Supplementary note: computed effects of substitutions in a 64-residue minibinder against a LytR/AlgR family response regulator

The target is a LytR/AlgR family response regulator transcription factor from Flavobacterium, possibly only one domain of it.

Target sequence: MINKYKAIIVDDEINSILLLKHFIRRHCVNIEIIGEALTADSAVSLINKLEPDILLLDIWLHGKDIFEVLDHIKIYKAQAVFVTSHDEYALKAMKYIDIDYILKPVIIEDLIISVNRAVRKIEQKQYFDFNKGLQIRRKKNKSL

Starting binder sequence: MSEERRERRQALEFAEFVVLLAAENGGEVNARLVESVLRGYVRRSPSFAELFEEALRELEERRR

The two are predicted to dock like this:
Amino acid sequence: MINKYKAIIVDDEINSILLLKHFIRRHCVNIEIIGEALTADSAVSLINKLEPDILLLDIWLHGKDIFEVLDHIKIYKAQAVFVTSHDEYALKAMKYIDIDYILKPVIIEDLIISVNRAVRKIEQKQYFDFNKGLQIRRKKNKSL
Amino acid sequence: MSEERRERRQALEFAEFVVLLAAENGGEVNARLVESVLRGYVRRSPSFAELFEEALRELEERRR
């Protein structure tokens, strides 16, 4: 019996959303996409309303950094997989706080591995800490 | 061999995506969307362009 985990995709690029949906439908049969958001603010509203299990999050959304709004997410039983382009600064920040990520353009094998890891963590009751956004912003504000 | 098989799989899956997208839009494909994603794959592996075109030809032949 396959359990369905509810996922939301947050990305301002429609081609990224369409591609992710295609790959997930074909290769991640235990995942149901229940919503998509194109902006950081609409993502927060949708996530808090629908209470997904898995978030597939782009970092840059129309020039706004998703980390600026993560602490507005009020659910606490979800995992996050970041799907990001070649923003070197964001990649460095993600390594400091051990964030799971996939580089664009999405490679199917990377997606399957990351989604399966997120599912495994949920089954072990390990969830993403949405206060990490504050930690990332504090590091960006320090002059070192 | 394993790397070549992975790249061919990726090209076939992307080609299937393009074909399905076109079928859903009455045979039309948003070329800008496809080109943007394709450029990303080609930047990672220049041989991807040829593999993608081979995959498209194979899928078109199967539809006949």

The structures and the effects described here are likely outcomes computed from a structural model, and none has been verified by experiment.

The first mutant carries Q to F at position 10 of the binder, built on the starting design, which serves as the template until a mutant replaces it. Q10 lies in the binder's first helix, where its side chain hydrogen-bonds to the backbone of target V106 and I108 and rests against I107. Once the Q to F variant is adopted, the binder is predicted to bind the target more loosely. F10 now lies against target L19, P105 and I107, but the whole pose shifts, and binder R6 loses its salt bridge with target E109. The likely reason is bulk: the aromatic ring may not fit here unless the binder moves. The starting design remains the template.

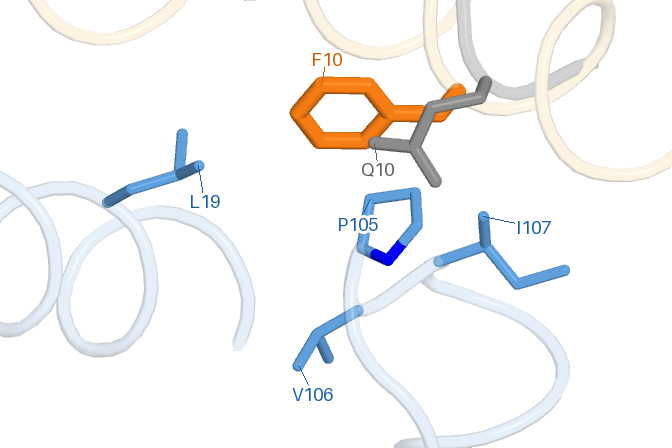
Close-up of Q to F at position 10, with the old side chain in gray, the new one in orange and target residues L19, P105, V106 and I107 in blue. Each close-up shows one of several predicted models, with close polar atoms joined by dashes; some don't hold up in repeat predictions, and the text doesn't count them.

The next mutant combines E to Q at position 16 with R to F at position 44. In the template, E16 in the first helix forms a salt bridge with target R26, while R44 in the second helix hydrogen-bonds to the backbone of target L103 and P105 and packs against P105. The double variant is thought to leave this binder far less able to bind the target, and the model finds no reliable placement for either new side chain. Both substitutions remove a charge, and F44 cannot hydrogen-bond through its side chain, which may explain the loss. The pair does not show which change matters more. The template is unchanged.

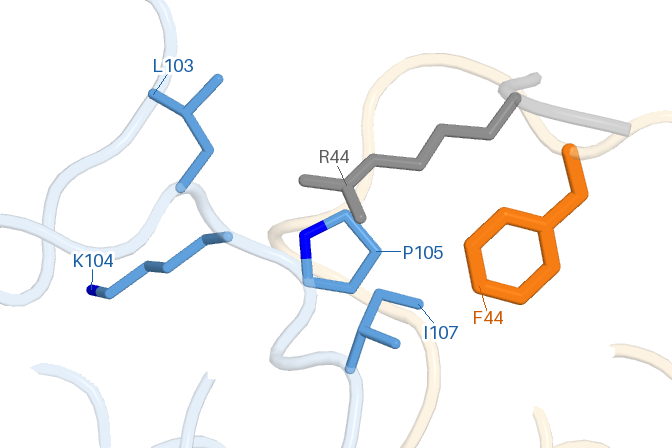
Close-up of R to F at position 44, with the variant laid onto the earlier design's pose and target residues L103, K104, P105 and I107 drawn.

Position 44 is then substituted by itself, R to E. The residue replaced is the same arginine, with its hydrogen bonds to the backbone of target L103 and P105 and its packing on P105. Once R to E is made, the binder is predicted to grip the target much more loosely than the running best does. No dependable pose emerges, so no new contacts can be described. Glutamate is shorter than arginine and carries the opposite charge, so it probably cannot take over the same interactions. The starting design stays in place.

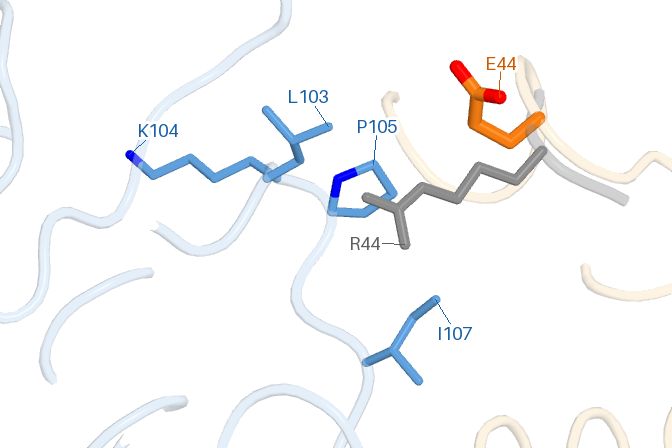
Close-up of R to E at position 44, with target residues L103, K104, P105 and I107 drawn.

Another mutant returns to position 10, this time with Q to V. The glutamine again supplies hydrogen bonds to the backbone of target V106 and I108, along with packing on I107. Once the Q to V variant is adopted, the binder is predicted to bind the target far more loosely, and its placement can no longer be modelled with confidence. Valine is both short and nonpolar, so it probably replaces neither the hydrogen bonds nor the reach of glutamine. The template is still the starting design.

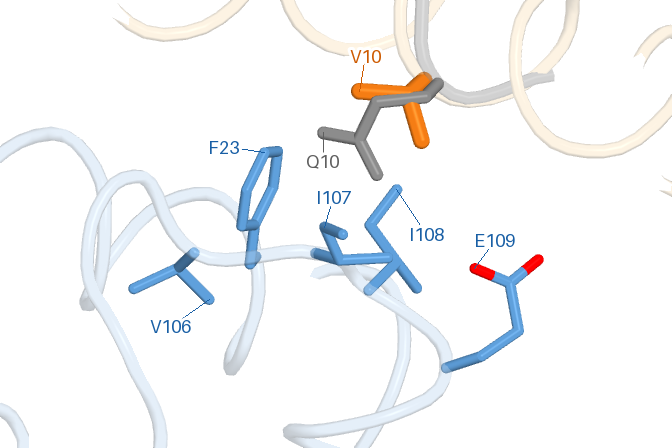
Close-up of Q to V at position 10, with target residues F23, V106, I107, I108 and E109 drawn.

The next substitution is L to A at position 20, near the end of the first helix. L20 makes only marginal contact with target H22. The L to A variant is thought to leave this binder better able to bind the target, a plain predicted gain. A20 touches H22 as lightly as leucine did. Elsewhere, the backbone of binder F17 gains a hydrogen bond to H22, while R44 loses its hydrogen bond to the backbone of L103. The smaller side chain may let the helix settle more favorably, though the contacts only partly account for the gain. This mutant becomes the template.

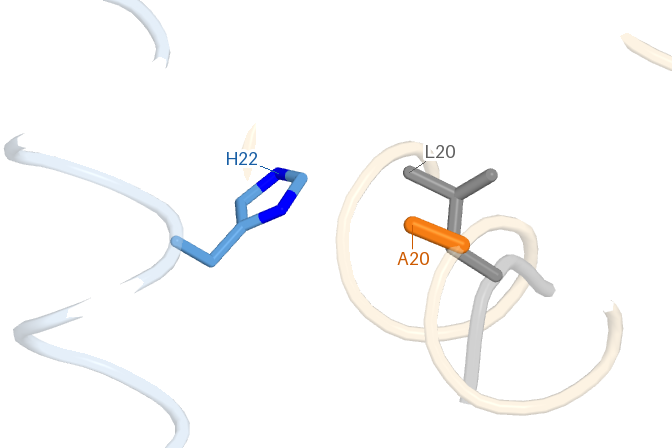
Close-up of L to A at position 20, with target residue H22 drawn.

Three substitutions follow together: R to E at position 5, Q to R at position 10 and V to L at position 37. R5, in the first helix, has no steady contact with the target. Q10 holds its hydrogen bonds to V106 and I108 and its packing on I107, and V37, in the second helix, packs against target N15. Once these substitutions are made, the binder is predicted to grip the target more tightly than the running best does. R10 keeps the packing on I107 and forms a salt bridge with target E109, L37 reaches L19 as well as N15, and Y41 also comes to rest on L19. In exchange, R6 gives up E109 and E13 no longer packs on H27. The new charge pairing and the larger nonpolar side chain are both plausible contributors, but the three effects cannot be separated. All three are carried forward in the new template.

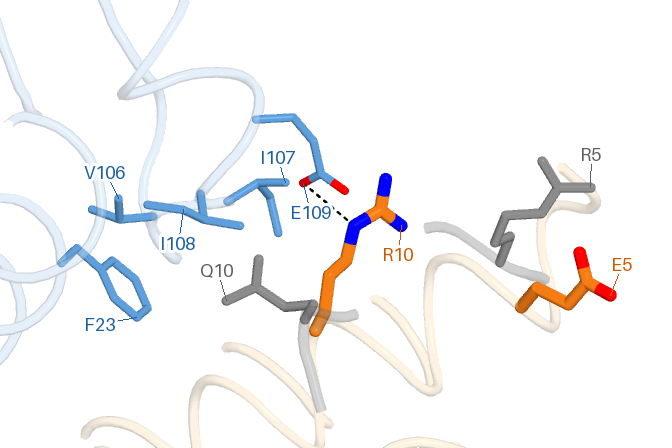
Close-up of Q to R at position 10 and R to E at position 5, with target residues F23, V106, I107, I108 and E109 drawn.

The next mutant has F to Y at position 14, in the first helix, where the phenylalanine packs on target L19. Once the F to Y variant is adopted, the binder is predicted to bind the target far more loosely. This happens even though Y14 still packs on L19, adds F23 and hydrogen-bonds to the backbone of V106. Meanwhile, binder Y41 loses its own hydrogen bond to V106, and both Y41 and L37 come away from L19. The added hydroxyl probably brings polarity into a mostly nonpolar spot and disturbs its neighbors. The template does not change.

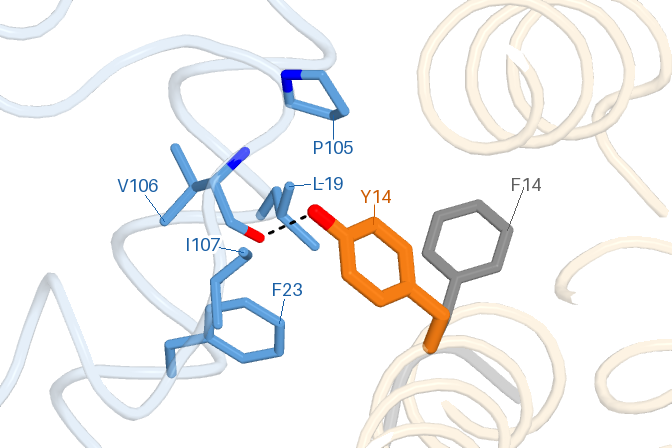
Close-up of F to Y at position 14, with target residues L19, F23, P105, V106 and I107 drawn.

R to L at position 10 is tested next. R10 packs on target I107 and forms a salt bridge with E109. The R to L variant is thought to leave this binder about as able to bind the target. L10 gives up the charge pairing but packs on F23, I107 and I108. E13 gains packing on I108, and Y41 loses its packing on I107. Added nonpolar contact plausibly offsets the lost salt bridge. With no predicted advantage, the mutant is set aside and R10 stays.

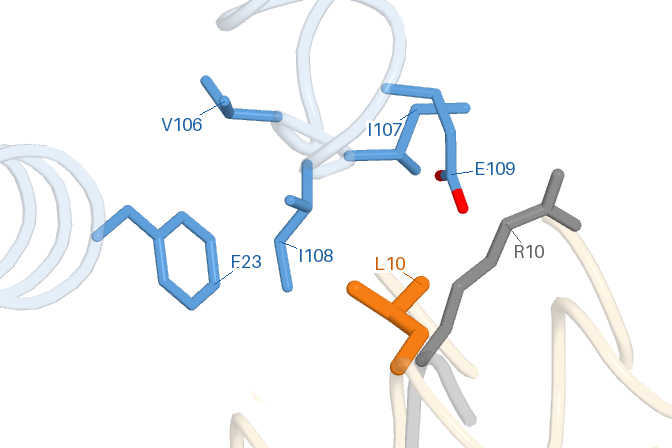
Close-up of R to L at position 10, with target residues F23, V106, I107, I108 and E109 drawn.

A triple mutant changes R to N at position 10, E to D at position 16 and S to T at position 36. R10 has the contacts just described, E16 forms its salt bridge with target R26, and S36, in the second helix, makes only slight contact with target E13 and N15. Once these substitutions are made, the binder is predicted to grip the target about as tightly as the running best does. N10 packs on I107 and I108 and hydrogen-bonds to the backbone of I108. D16 keeps the salt bridge with R26 and adds a hydrogen bond to H22, while T36 stays peripheral. Aspartate retains the negative charge of glutamate, which probably helps preserve the pairing with R26. The template is kept.

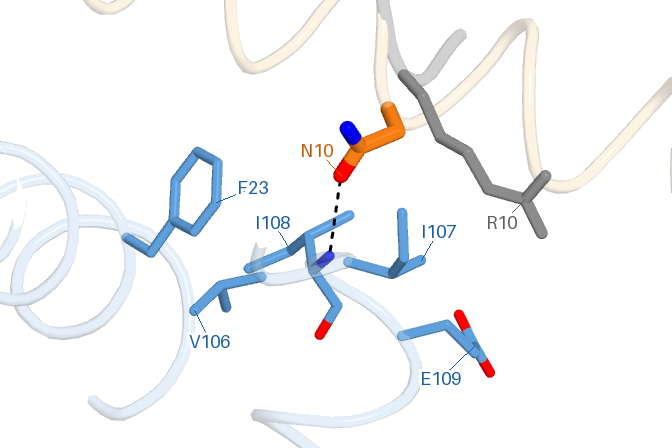
Close-up of R to N at position 10, with target residues F23, V106, I107, I108 and E109 drawn.

Position 13, in the first helix, is changed from E to H. The binder's E13 forms a salt bridge with target R26 and a hydrogen bond to H27. Once the E to H variant is adopted, the binder is predicted to bind the target much as before, although the pose shifts. H13 turns to I107 and I108, packing on both and hydrogen-bonding to the backbone of I108. R6 gains a salt bridge with target D110, while R10 and E16 lose theirs with E109 and R26. The new contacts may simply balance the lost ones. E13 is retained.

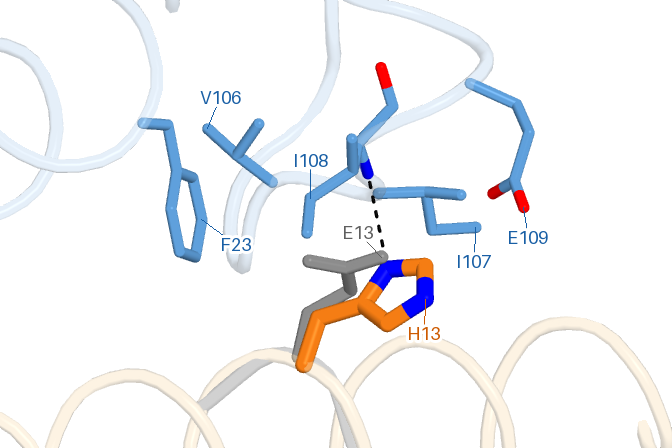
Close-up of E to H at position 13, with the old binder laid onto the new pose and target residues F23, V106, I107, I108 and E109 drawn.

Three second-helix positions change in the next mutant: L to H at position 37, Y to V at position 41 and R to F at position 44. L37 packs on target N15 and L19. Y41 packs on L19, P105, V106 and I107 and hydrogen-bonds to the backbone of V106, and R44 now packs on P105 and I107. The triple variant is thought to leave this binder far less able to bind the target, with no trustworthy pose. Valine is much smaller than tyrosine and lacks its hydroxyl, so the loss of Y41's contacts is a plausible factor, but the blame cannot be divided among the three. The template stands.

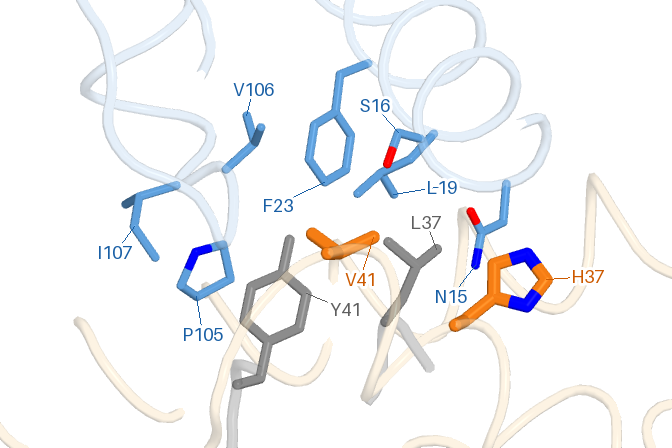
Close-up of Y to V at position 41 and L to H at position 37, with the variant laid onto the earlier design's pose and target residues N15, S16, L19, F23, P105, V106 and I107 drawn.

A double mutant replaces F with M at position 14 and F with S at position 17, both in the first helix. F14 packs on target L19, and F17 packs on L18, L19 and H22. Once these substitutions are made, the binder is predicted to grip the target far more loosely than the running best does, and its pose is not resolved with confidence. Two aromatic rings are lost at once, and serine is also small and polar, so a loss of nonpolar contact is the likely cause. The share of each position is unknown, and neither change is kept.

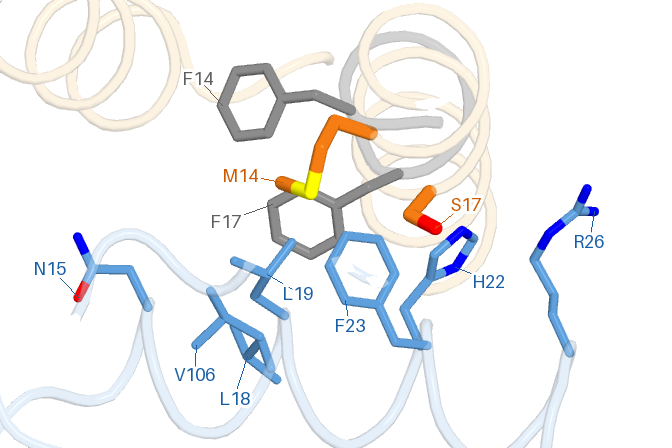
Close-up of F to S at position 17 and F to M at position 14, with the variant laid onto the earlier design's pose and target residues N15, L18, L19, H22, F23, R26 and V106 drawn.

Position 17 is next changed alone, F to I. The phenylalanine's contacts are again L18, L19 and H22 on the target. Once the F to I variant is adopted, the binder is predicted to bind the target far more loosely, without a confident placement. Isoleucine is nonpolar too, so greasiness alone does not appear to be enough. The size and aromatic character of phenylalanine probably matter. F17 remains in the template.

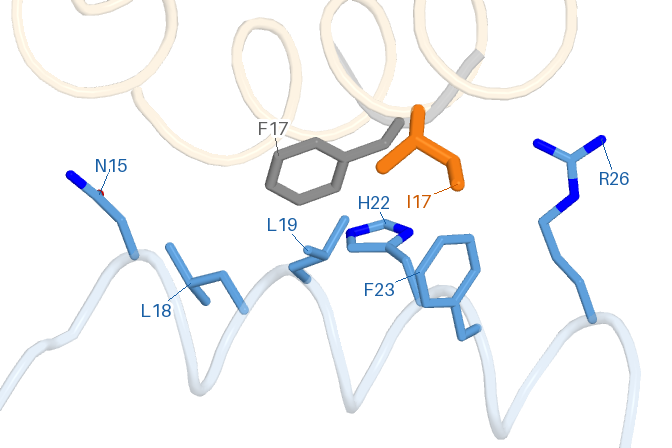
Close-up of F to I at position 17, with target residues N15, L18, L19, H22, F23 and R26 drawn.

The next mutant joins R to L at position 10, E to V at position 13 and L to P at position 21. R10 pairs with target E109 and packs on I107, E13 contacts R26 and H27, and L21, late in the first helix, only grazes L18. The triple variant is thought to leave this binder far less able to bind the target, and no firm pose results. R to L at position 10 is predicted to be neutral by itself on this same template, so suspicion falls on the other two. Proline tends to disrupt helices, which makes it a reasonable suspect, but E to V is not tested separately. The template is unaltered.

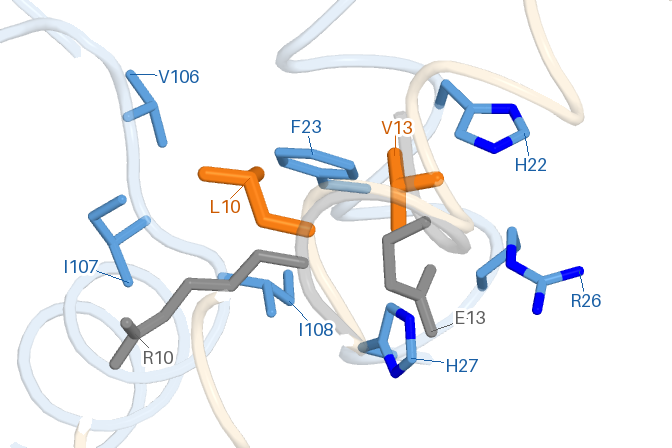
Close-up of E to V at position 13 and R to L at position 10, with the variant laid onto the earlier design's pose and target residues H22, F23, R26, H27, V106, I107 and I108 drawn.

Another triple mutant has E to Q at position 13, Y to M at position 41 and R to K at position 44. E13 contacts target R26 and H27, Y41 makes its broad contact with L19 and the 105 to 107 loop, and R44 packs on P105 and I107. Once these substitutions are made, the binder is predicted to grip the target far more loosely than the running best does. The pose shifts. Q13 finds I107, I108 and E109, but M41 only brushes P105 and K44 has no steady contact. The loss of the tyrosine's aromatic and polar contacts probably contributes, though the three changes remain entangled. None is carried forward.

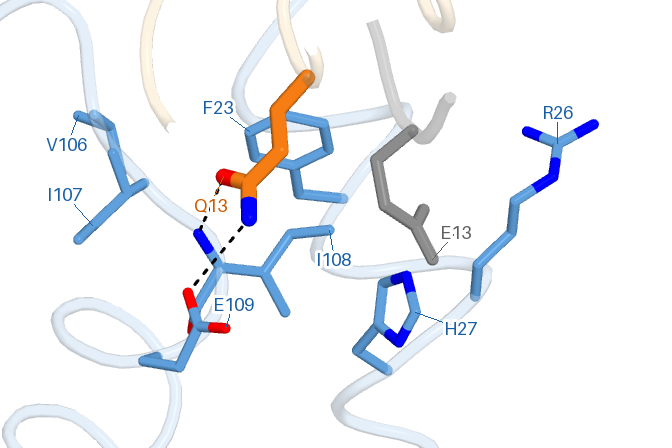
Close-up of E to Q at position 13, with target residues F23, R26, H27, V106, I107, I108 and E109 drawn.

F to E at position 17 is the next substitution, replacing the same phenylalanine that packs on target L18, L19 and H22. Once the F to E variant is adopted, the binder is predicted to bind the target far more loosely, again with no reliable pose. A charged side chain is a poor substitute for an aromatic ring beside two leucines, which is the probable reason. The template keeps F17.

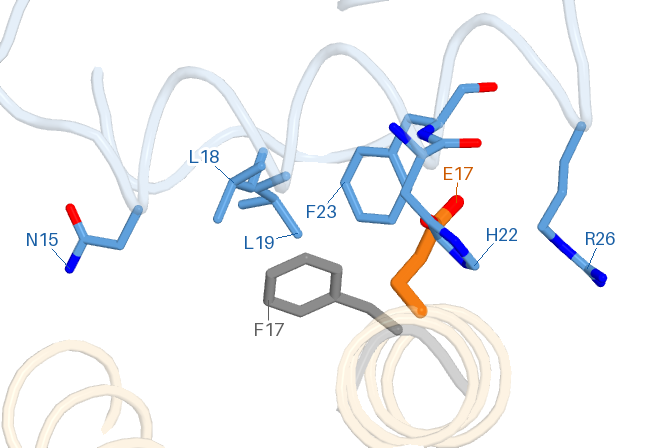
Close-up of F to E at position 17, with the variant laid onto the earlier design's pose and target residues N15, L18, L19, H22, F23 and R26 drawn.

A further mutant pairs L to Q at position 21 with V to Y at position 34. L21 barely meets target L18, and V34, in the second helix, has no steady contact. The double variant is thought to leave this binder better able to bind the target, a plain predicted improvement. Q21 now packs on L18 and Y34 on N15, while the backbone of F17 gains a hydrogen bond to H22. L33 no longer packs on N15. Both new side chains are larger than the old ones, which may let them reach the target, but their separate contributions are unknown. Both substitutions are adopted.

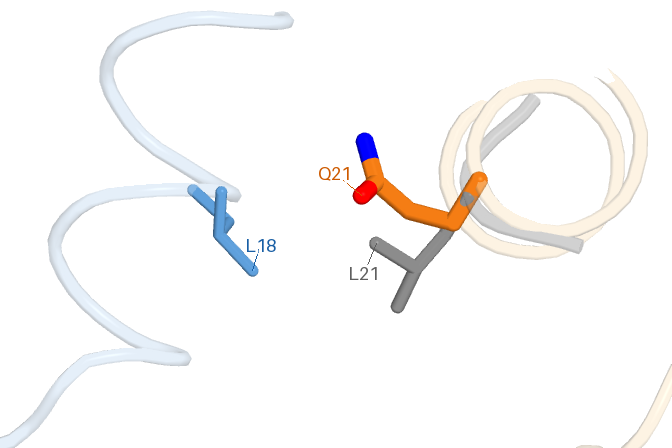
Close-up of L to Q at position 21, with target residue L18 drawn.

This last mutant is the best design overall, and it is predicted to bind far better than the starting design. It differs from the start by R to E at position 5, Q to R at 10, L to A at 20, L to Q at 21, V to Y at 34 and V to L at 37.

Final binder sequence: MSEEERERRRALEFAEFVVAQAAENGGEVNARLYESLLRGYVRRSPSFAELFEEALRELEERRR

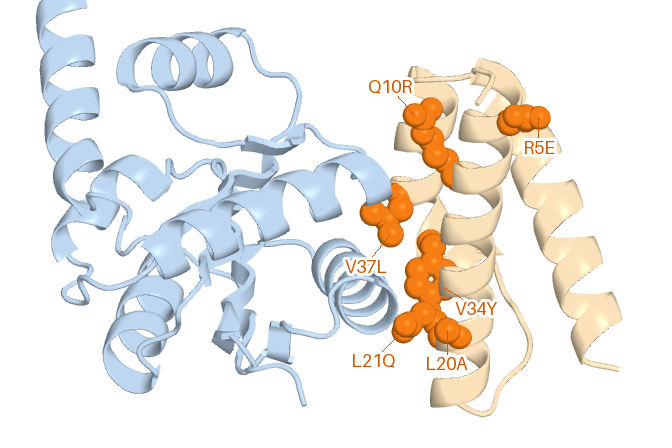
The whole final complex, with the target in pale blue, the binder in pale orange and the side chains that differ from the start shown as orange spheres.

Taken together, the predictions favor a binder that sets nonpolar and aromatic side chains against the target's L18, L19 and H22 and against its loop at P105 to I107. F17 is the clearest anchor, since isoleucine and glutamate each fail there alone. F14 also appears to need phenylalanine, as even tyrosine is predicted to be costly. Y41 spans L19 and the loop and is best kept aromatic with its hydroxyl, though it is only ever changed alongside other residues. R44 should stay arginine: glutamate alone is predicted to be very damaging, while phenylalanine and lysine appear only in failing combinations.

Around this core, the demands are looser. Position 10 accepts arginine, leucine and, in combination, asparagine, but the predictions disfavor valine and phenylalanine there in the starting design. Position 13 tolerates histidine. Position 16 is best left acidic to face target R26, with the caution that its neutral replacement is seen only beside a change at 44. At the periphery, alanine at 20 is favored by itself, while glutamine at 21, tyrosine at 34 and leucine at 37 are favored only as parts of successful combinations. What the predictions advise against is shrinking or charging F17, reversing the charge at R44, and placing proline within the first helix, the last being an inference from a single combined mutant.